# Designing a minibinder for a Cellulomonas DUF4254 protein

The target is a DUF4254 domain-containing protein from Cellulomonas.

Target sequence: MPILWCAHTDADQRGLLEALADWVSWLKDRYRLDHRVVPECWAQHSELVEELSALHLAWQVAYASTSPADAALTWHERFAMARIRFGDWVARTGCRPDAHRPPL

Starting binder: HLSPEEKERRKAELQRELMEELDEYLAKANAKLDALREELARNAGDEEAAARIERQIREKEEEDNEQLQKMYMPYLRALADVNS

The predicted pose of the binder on its target:
Amino acid sequence: MPILWCAHTDADQRGLLEALADWVSWLKDRYRLDHRVVPECWAQHSELVEELSALHLAWQVAYASTSPADAALTWHERFAMARIRFGDWVARTGCRPDAHRPPL
Amino acid sequence: HLSPEEKERRKAELQRELMEELDEYLAKANAKLDALREELARNAGDEEAAARIERQIREKEEEDNEQLQKMYMPYLRALADVNS
């Protein structure tokens, strides 16, 4: 159940978000994700944080040595669907590439 | 204080340690789930037994997800410490 971010203090959340941001930056560069999928303010949107952390964990599991040979393909399929969800969520926020719009 | 190269080596080491933990856990978790799925197949004609076994499978999957998150969060925190 992905509520782990809500259970942490603000200071704990900041450190964890910074660590996740390293992977998110790698992900954005590797897959050329633009602001319509992962905006600069992604860390301020709980839905994006929860999905990105779930993708990060699933990515680690997919490359574990006991995983099925096709696990990386499965991860990429799930990632493709997540990119669509990100686009839908980001479009609904009205956030600009460099400016966060608080939720209504 | 770590150099950029030392930080990257530490991060690679932390990732390897996480993958070792995941491998150990998943091997046991998947064996248990496989046994439950085999039991479900043996009881496919018994609706009450099948429903009970399906519930056991869902409960095990939820437990596994919780345990995976418990392994992930210390790893993420250790990454944060390397960056600090």

All structures and binding outcomes here are computed predictions, not measurements.

## Edges of the interface

The first design makes L26F in the binder's helix 1, where Leu26 only grazes target Val61 and Thr66. Applied to this binder, it yields a much looser predicted complex. The variant cannot be placed reliably, perhaps because the ring needs more room than this edge offers. The starting binder remains the working design.

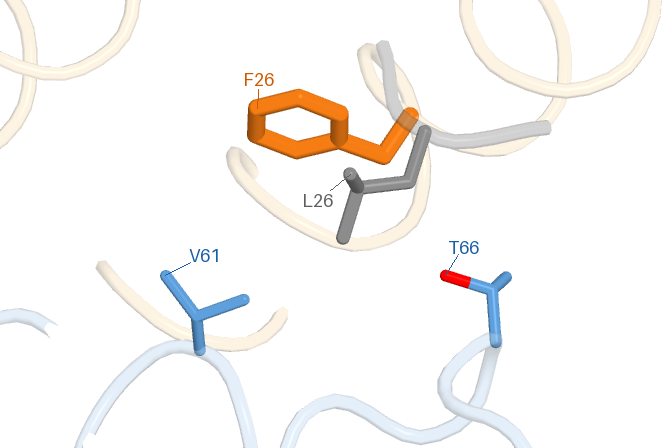
L26F beside target Val61 and Thr66, with the old side chain gray, the new one orange and target residues blue. Each close-up shows one of several predicted models, with close polar atoms joined by dashes; the text goes by what most predictions agree on, which may be fewer bonds.

Next come L18F and M73R. Binder Leu18, in helix 1, rests against target Gln60, and Met73, in helix 2, against target Leu4 and Leu16. Should the binder carry both, its predicted affinity holds about steady. Phe18 still meets Gln60 and Arg73 shifts to target Ile3, so each finds a partner. Neither mutation is kept.

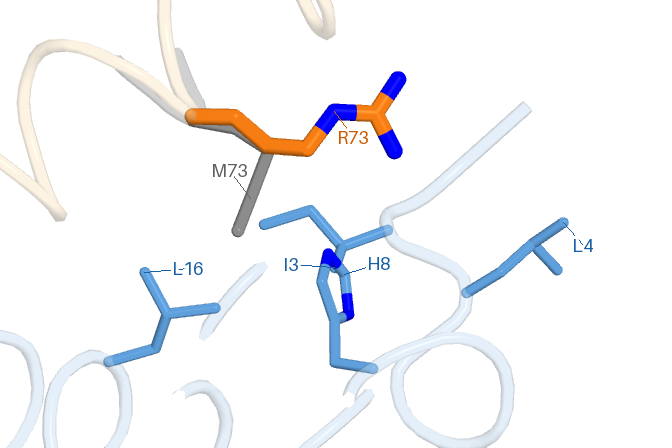
M73R with target Ile3, Leu4, His8 and Leu16.

## The face of helix 2

Y72R and L76M alter neighboring turns of helix 2. Binder Tyr72 hydrogen-bonds to target His56 and lies against it and Leu57, while binder Leu76 nestles among target Trp5, Leu16, Ala19 and Leu20. As a result of the pair, predicted affinity decreases sharply, and it is dropped. No dependable binding mode emerges. Losing either the aromatic ring or leucine's branched shape could be responsible.

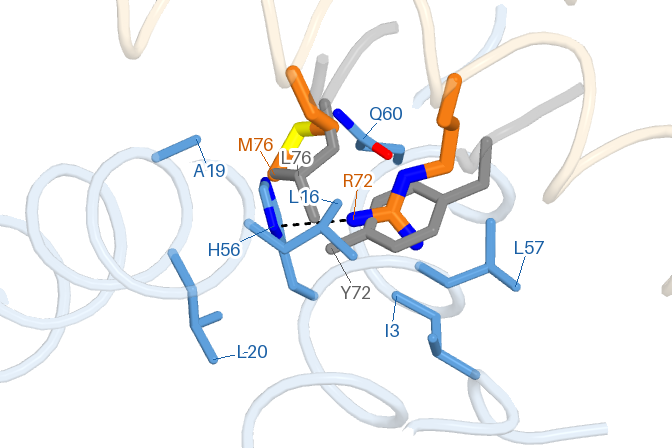
Y72R and L76M with target Ile3, Leu16, Ala19, Leu20, His56, Leu57 and Gln60.

L76E changes only the binder leucine in that hydrophobic patch. Given this mutation, the model expects greatly diminished binding, so Leu76 stays. The complex is again uncertain, plausibly because a carboxylate is costly to bury among nonpolar side chains.

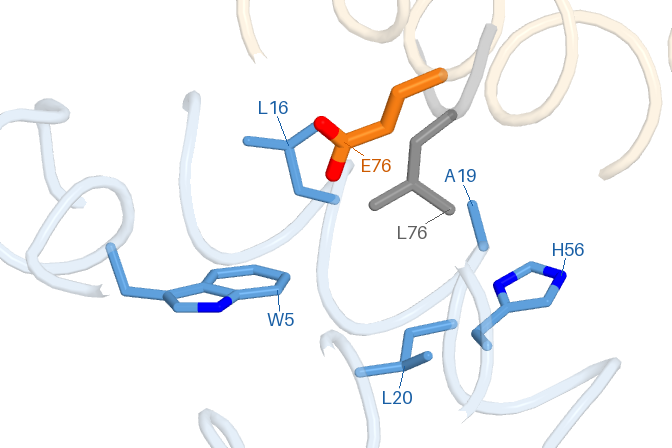
L76E laid onto the earlier design's pose, with target Trp5, Leu16, Ala19, Leu20 and His56.

Q67E replaces binder Gln67, which has no lasting contact with the target. It yields a binder predicted to be roughly equivalent to the working design and is not kept. Glu67 also stays clear of the target, which probably explains why its charge matters little.

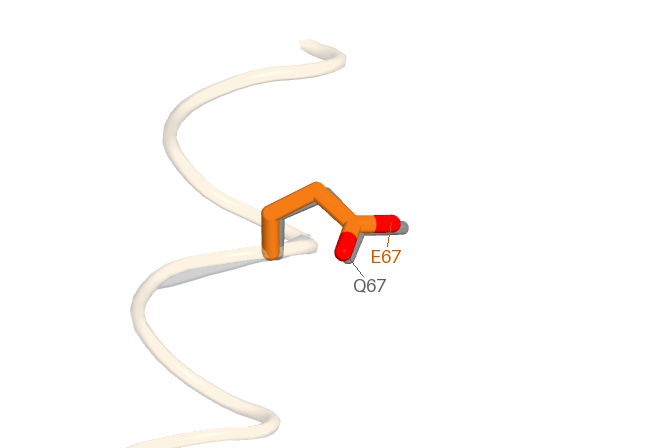
Q67E, with no target residue close enough to draw.

L68V and Y72R change two binder residues that lean on target Leu57, the tyrosine also bonding to His56. Should the binder carry them, its predicted affinity falls steeply, and they are discarded. The model finds no convincing placement. Both designs containing Arg72 fare badly, which suggests the tyrosine matters, although neither tests it alone.

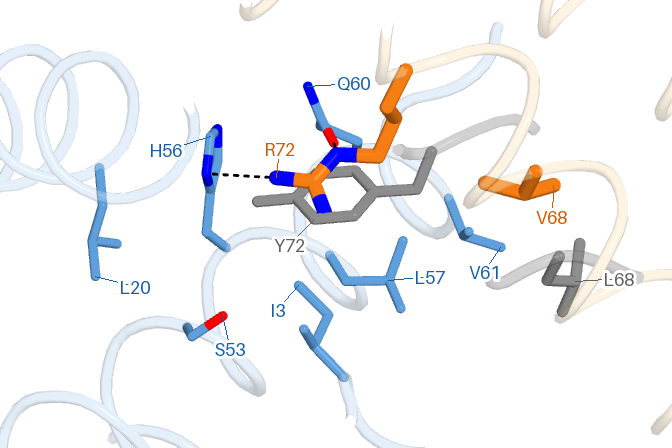
Y72R and L68V with target Ile3, Leu20, Ser53, His56, Leu57, Gln60 and Val61.

## Beside target His56 and Gln60

Y75F and N83D modify two hydrogen-bonding residues of helix 2: binder Tyr75 bonds to target Gln60, and binder Asn83 to target Asp22. With these mutations, predicted affinity roughly holds, and the working design is unchanged. Phe75 only brushes target His56 and Gln60, and Asp83 sits near the like charge of Asp22. Neither original bond appears essential.

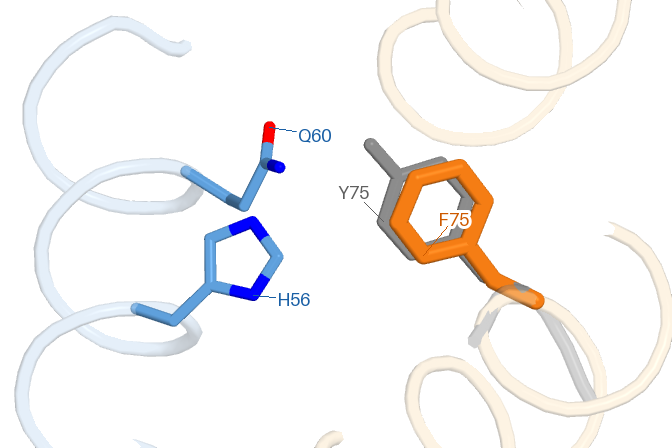
Y75F with target His56 and Gln60.

Y75W exchanges the same binder tyrosine, and its bond to target Gln60, for a larger ring system. Given this mutation, the model expects greatly improved binding. Trp75 lies against target His56, and its broad indole probably buries more surface than the smaller rings can. This becomes the working design.

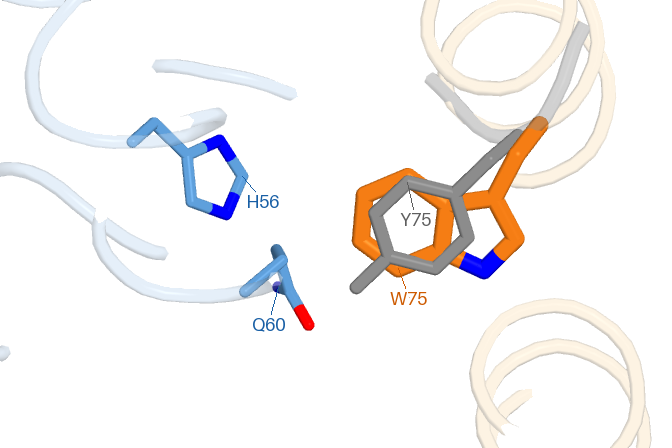
Y75W with target His56 and Gln60.

W75Q puts a flexible amide in place of the binder ring touching target His56. It yields a far looser binder in the prediction, so Trp75 stays. Gln75 hydrogen-bonds to target Gln60, but binder Gln15 and Leu18 lose their hold on that residue. New contacts elsewhere, including a salt bridge from binder Lys11 to target Asp22, apparently do not compensate.

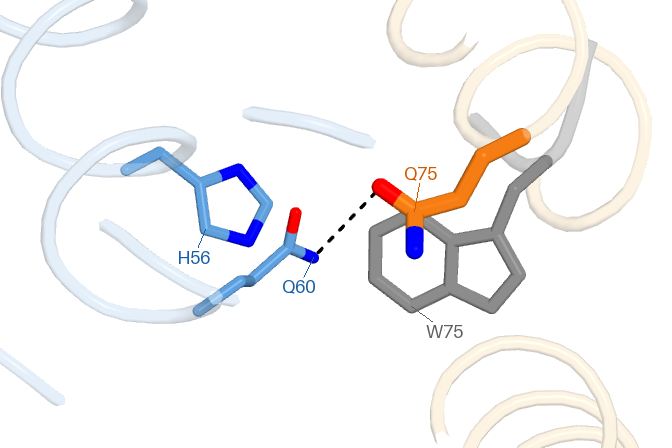
W75Q with target His56 and Gln60.

## The target's Ala64–Thr66 loop and N-terminus

M19A and D23Y both lie in helix 1. Binder Met19 touches target Gln60, while binder Asp23 sits against target Ser65 and Thr66, hydrogen-bonding to the serine's side chain and backbone. Should the binder carry both mutations, its predicted affinity falls a long way, and they are set aside. Ala19 no longer reaches the target, and Tyr23 retains only contact with Thr66. Either loss could contribute.

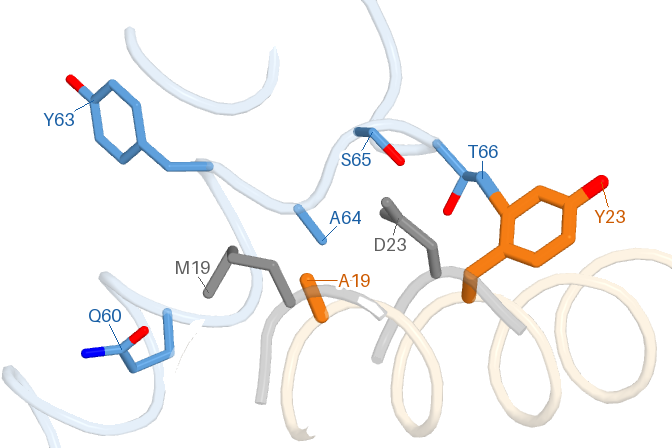
D23Y and M19A with target Gln60, Tyr63, Ala64, Ser65 and Thr66.

D23F changes the binder aspartate that grips target Ser65, leaving Met19 intact. As a result, predicted affinity decreases heavily, and Asp23 is retained. Phe23 touches target Thr66 but forms no hydrogen bonds. Like the tyrosine design, this suggests the loop favors a compact acceptor over a ring.

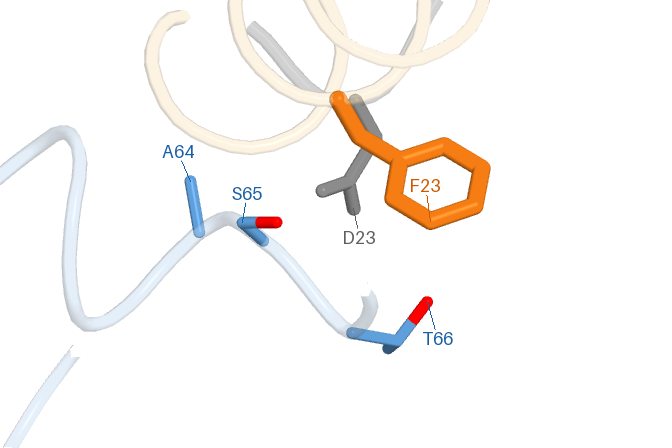
D23F with target Ala64, Ser65 and Thr66.

L26F now comes with Q69M. In the working design, binder Leu26 contacts target Val61, and binder Gln69, in helix 2, touches target Ile3 and hydrogen-bonds to the backbone of target Met1. Given the pair, the model expects severely diminished binding, so neither is kept. The binder's position is unresolved. L26F was damaging alone, so this says little about Met69.

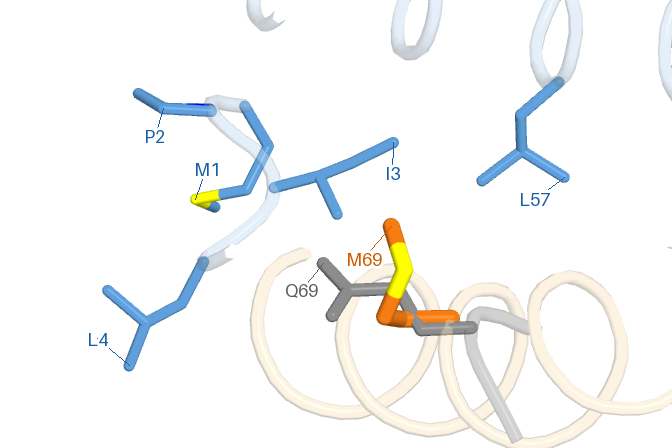
Q69M with target Met1, Pro2, Ile3, Leu4 and Leu57.

## Around target Gln60 and along both binder helices

L18F and W75Q are combined, replacing the binder leucine against target Gln60 and the tryptophan against target His56. Together they yield a tighter predicted binder, which becomes the working design. Phe18 rests on Gln60, Gln75 hydrogen-bonds to it, and binder Gln15 keeps its own bond there. Binder Lys11 gains the salt bridge to target Asp22 and Tyr72 reaches target Ser53, as with W75Q alone, while binder Leu68 leaves target Leu57.

Since W75Q alone was strongly unfavorable, Phe18 makes the difference in this background. Perhaps its ring steadies Gln60 between the binder's two glutamines. A mutation's value can depend on its neighbors.

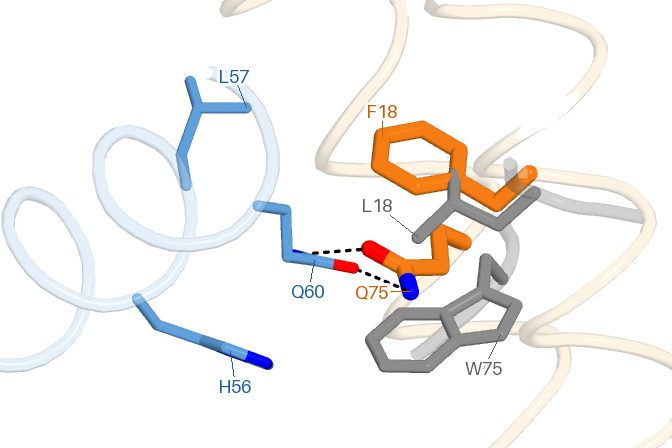
W75Q and L18F with target His56, Leu57 and Gln60.

D64N and P74N change helix 2 residues that make no persistent target contact. Should the binder carry them, its predicted affinity rises, and both enter the working design. Neither asparagine engages the target. Elsewhere, binder Arg77 trades target Leu16 for a hydrogen bond to His8, binder Asp23 gains target Ala64, and binder Leu26 and Leu68 release target Val61. These shifts do not clearly explain the gain. Removing a proline may regularize the helix, but neither mutation is tested separately.

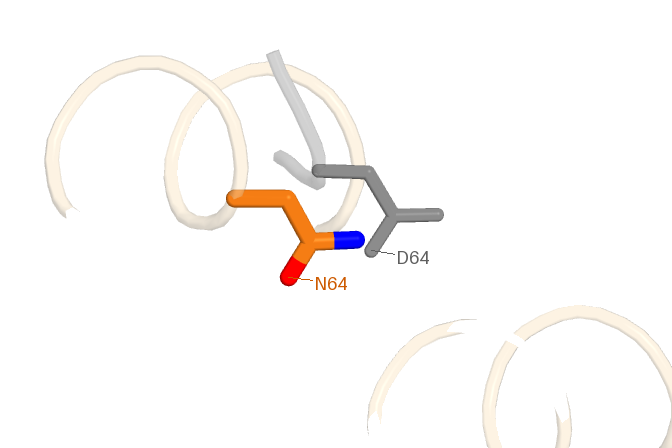
D64N, with no target residue near enough to draw.

L76R replaces the binder leucine now seated against target Trp5 and Ala19. As a result, predicted affinity decreases greatly, and Leu76 stays. The binder docks differently, with Arg76 forming salt bridges to target Asp70 and Glu77 and touching target Leu73. As with glutamate, the original hydrophobic patch seems unable to accommodate a charge.

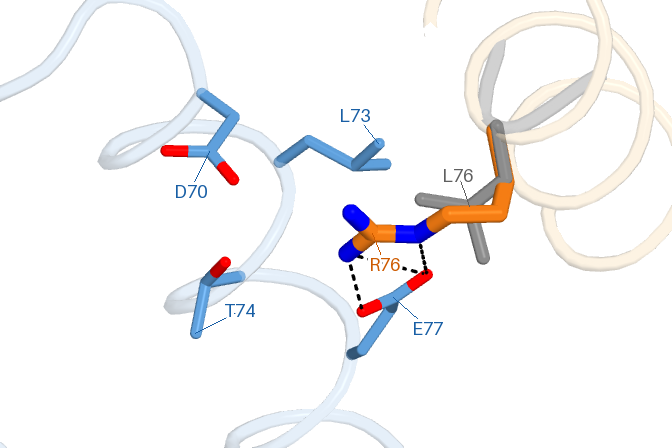
L76R with target Asp70, Leu73, Thr74 and Glu77, the old binder laid onto the new pose.

L22Q and R77V affect both helices. Binder Leu22 lies against target Gln60 and Val61, and binder Arg77 bonds to target His8. Given these mutations, the model expects much weaker binding, and they are not kept. Gln22 has the same neighbors but is more polar, and Val77 merely skims target His8 and Leu16. Binder Gln15 also loses its bond to Gln60, and Asp23 fits less closely against target Ser65. Either mutation could be the cause.

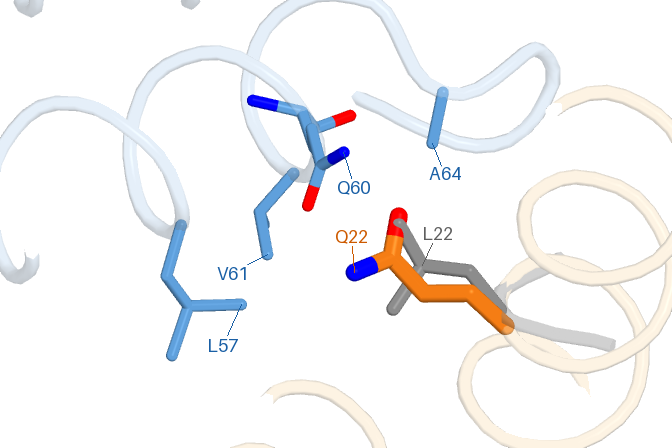
L22Q with target Leu57, Gln60, Val61 and Ala64.

Q15N and E39A sit in helix 1, where binder Gln15 hydrogen-bonds to target Gln60 and Glu39 makes no regular target contact. They yield a binder predicted to be about equivalent to the working design, which stands. Neither new residue engages the target, so the Gln15 bond appears dispensable here.

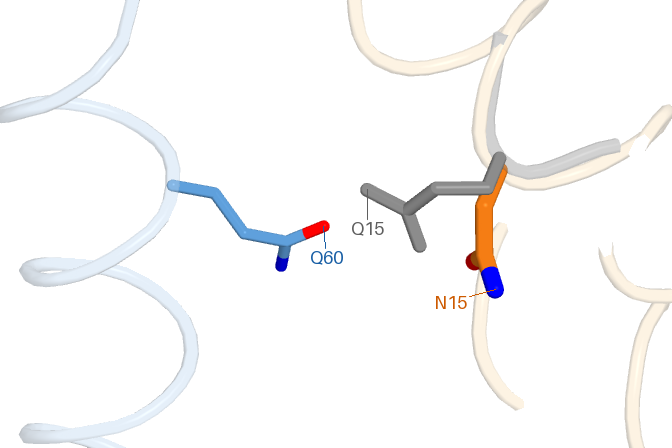
Q15N with target Gln60.

## What the target wants

The best design carries L18F, D64N, P74N and Y75Q, and is predicted to bind far better than the starting binder.

Final binder: HLSPEEKERRKAELQREFMEELDEYLAKANAKLDALREELARNAGDEEAAARIERQIREKEEENNEQLQKMYMNQLRALADVNS

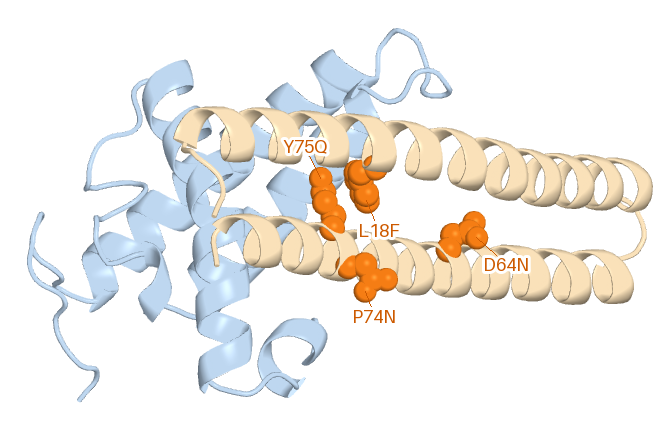
The whole final complex, with the target pale blue, the binder pale orange and side chains that differ from the start as orange spheres.

The predictions favor a hydrophobic anchor at binder position 76, with leucine against target Trp5 and Ala19, and a compact acceptor at 23, with aspartate bonding to target Ser65. They also support keeping binder Tyr72 against target Ser53, His56 and Leu57, binder Met19 and Leu22 beside target Gln60, and binder Arg77 at target His8, although these were only changed in pairs.

Binder position 75 can work in two ways: tryptophan against target His56, or glutamine bonding to Gln60 when Phe18 accompanies it. Away from the target, the predictions favor the pair Asn64 and Asn74, while binder positions 15, 39, 67 and 83 tolerate the changes tried.

They disfavor either charge at binder position 76, aromatic rings at 23, phenylalanine at 26, Gln75 alongside Leu18, and probably arginine at 72.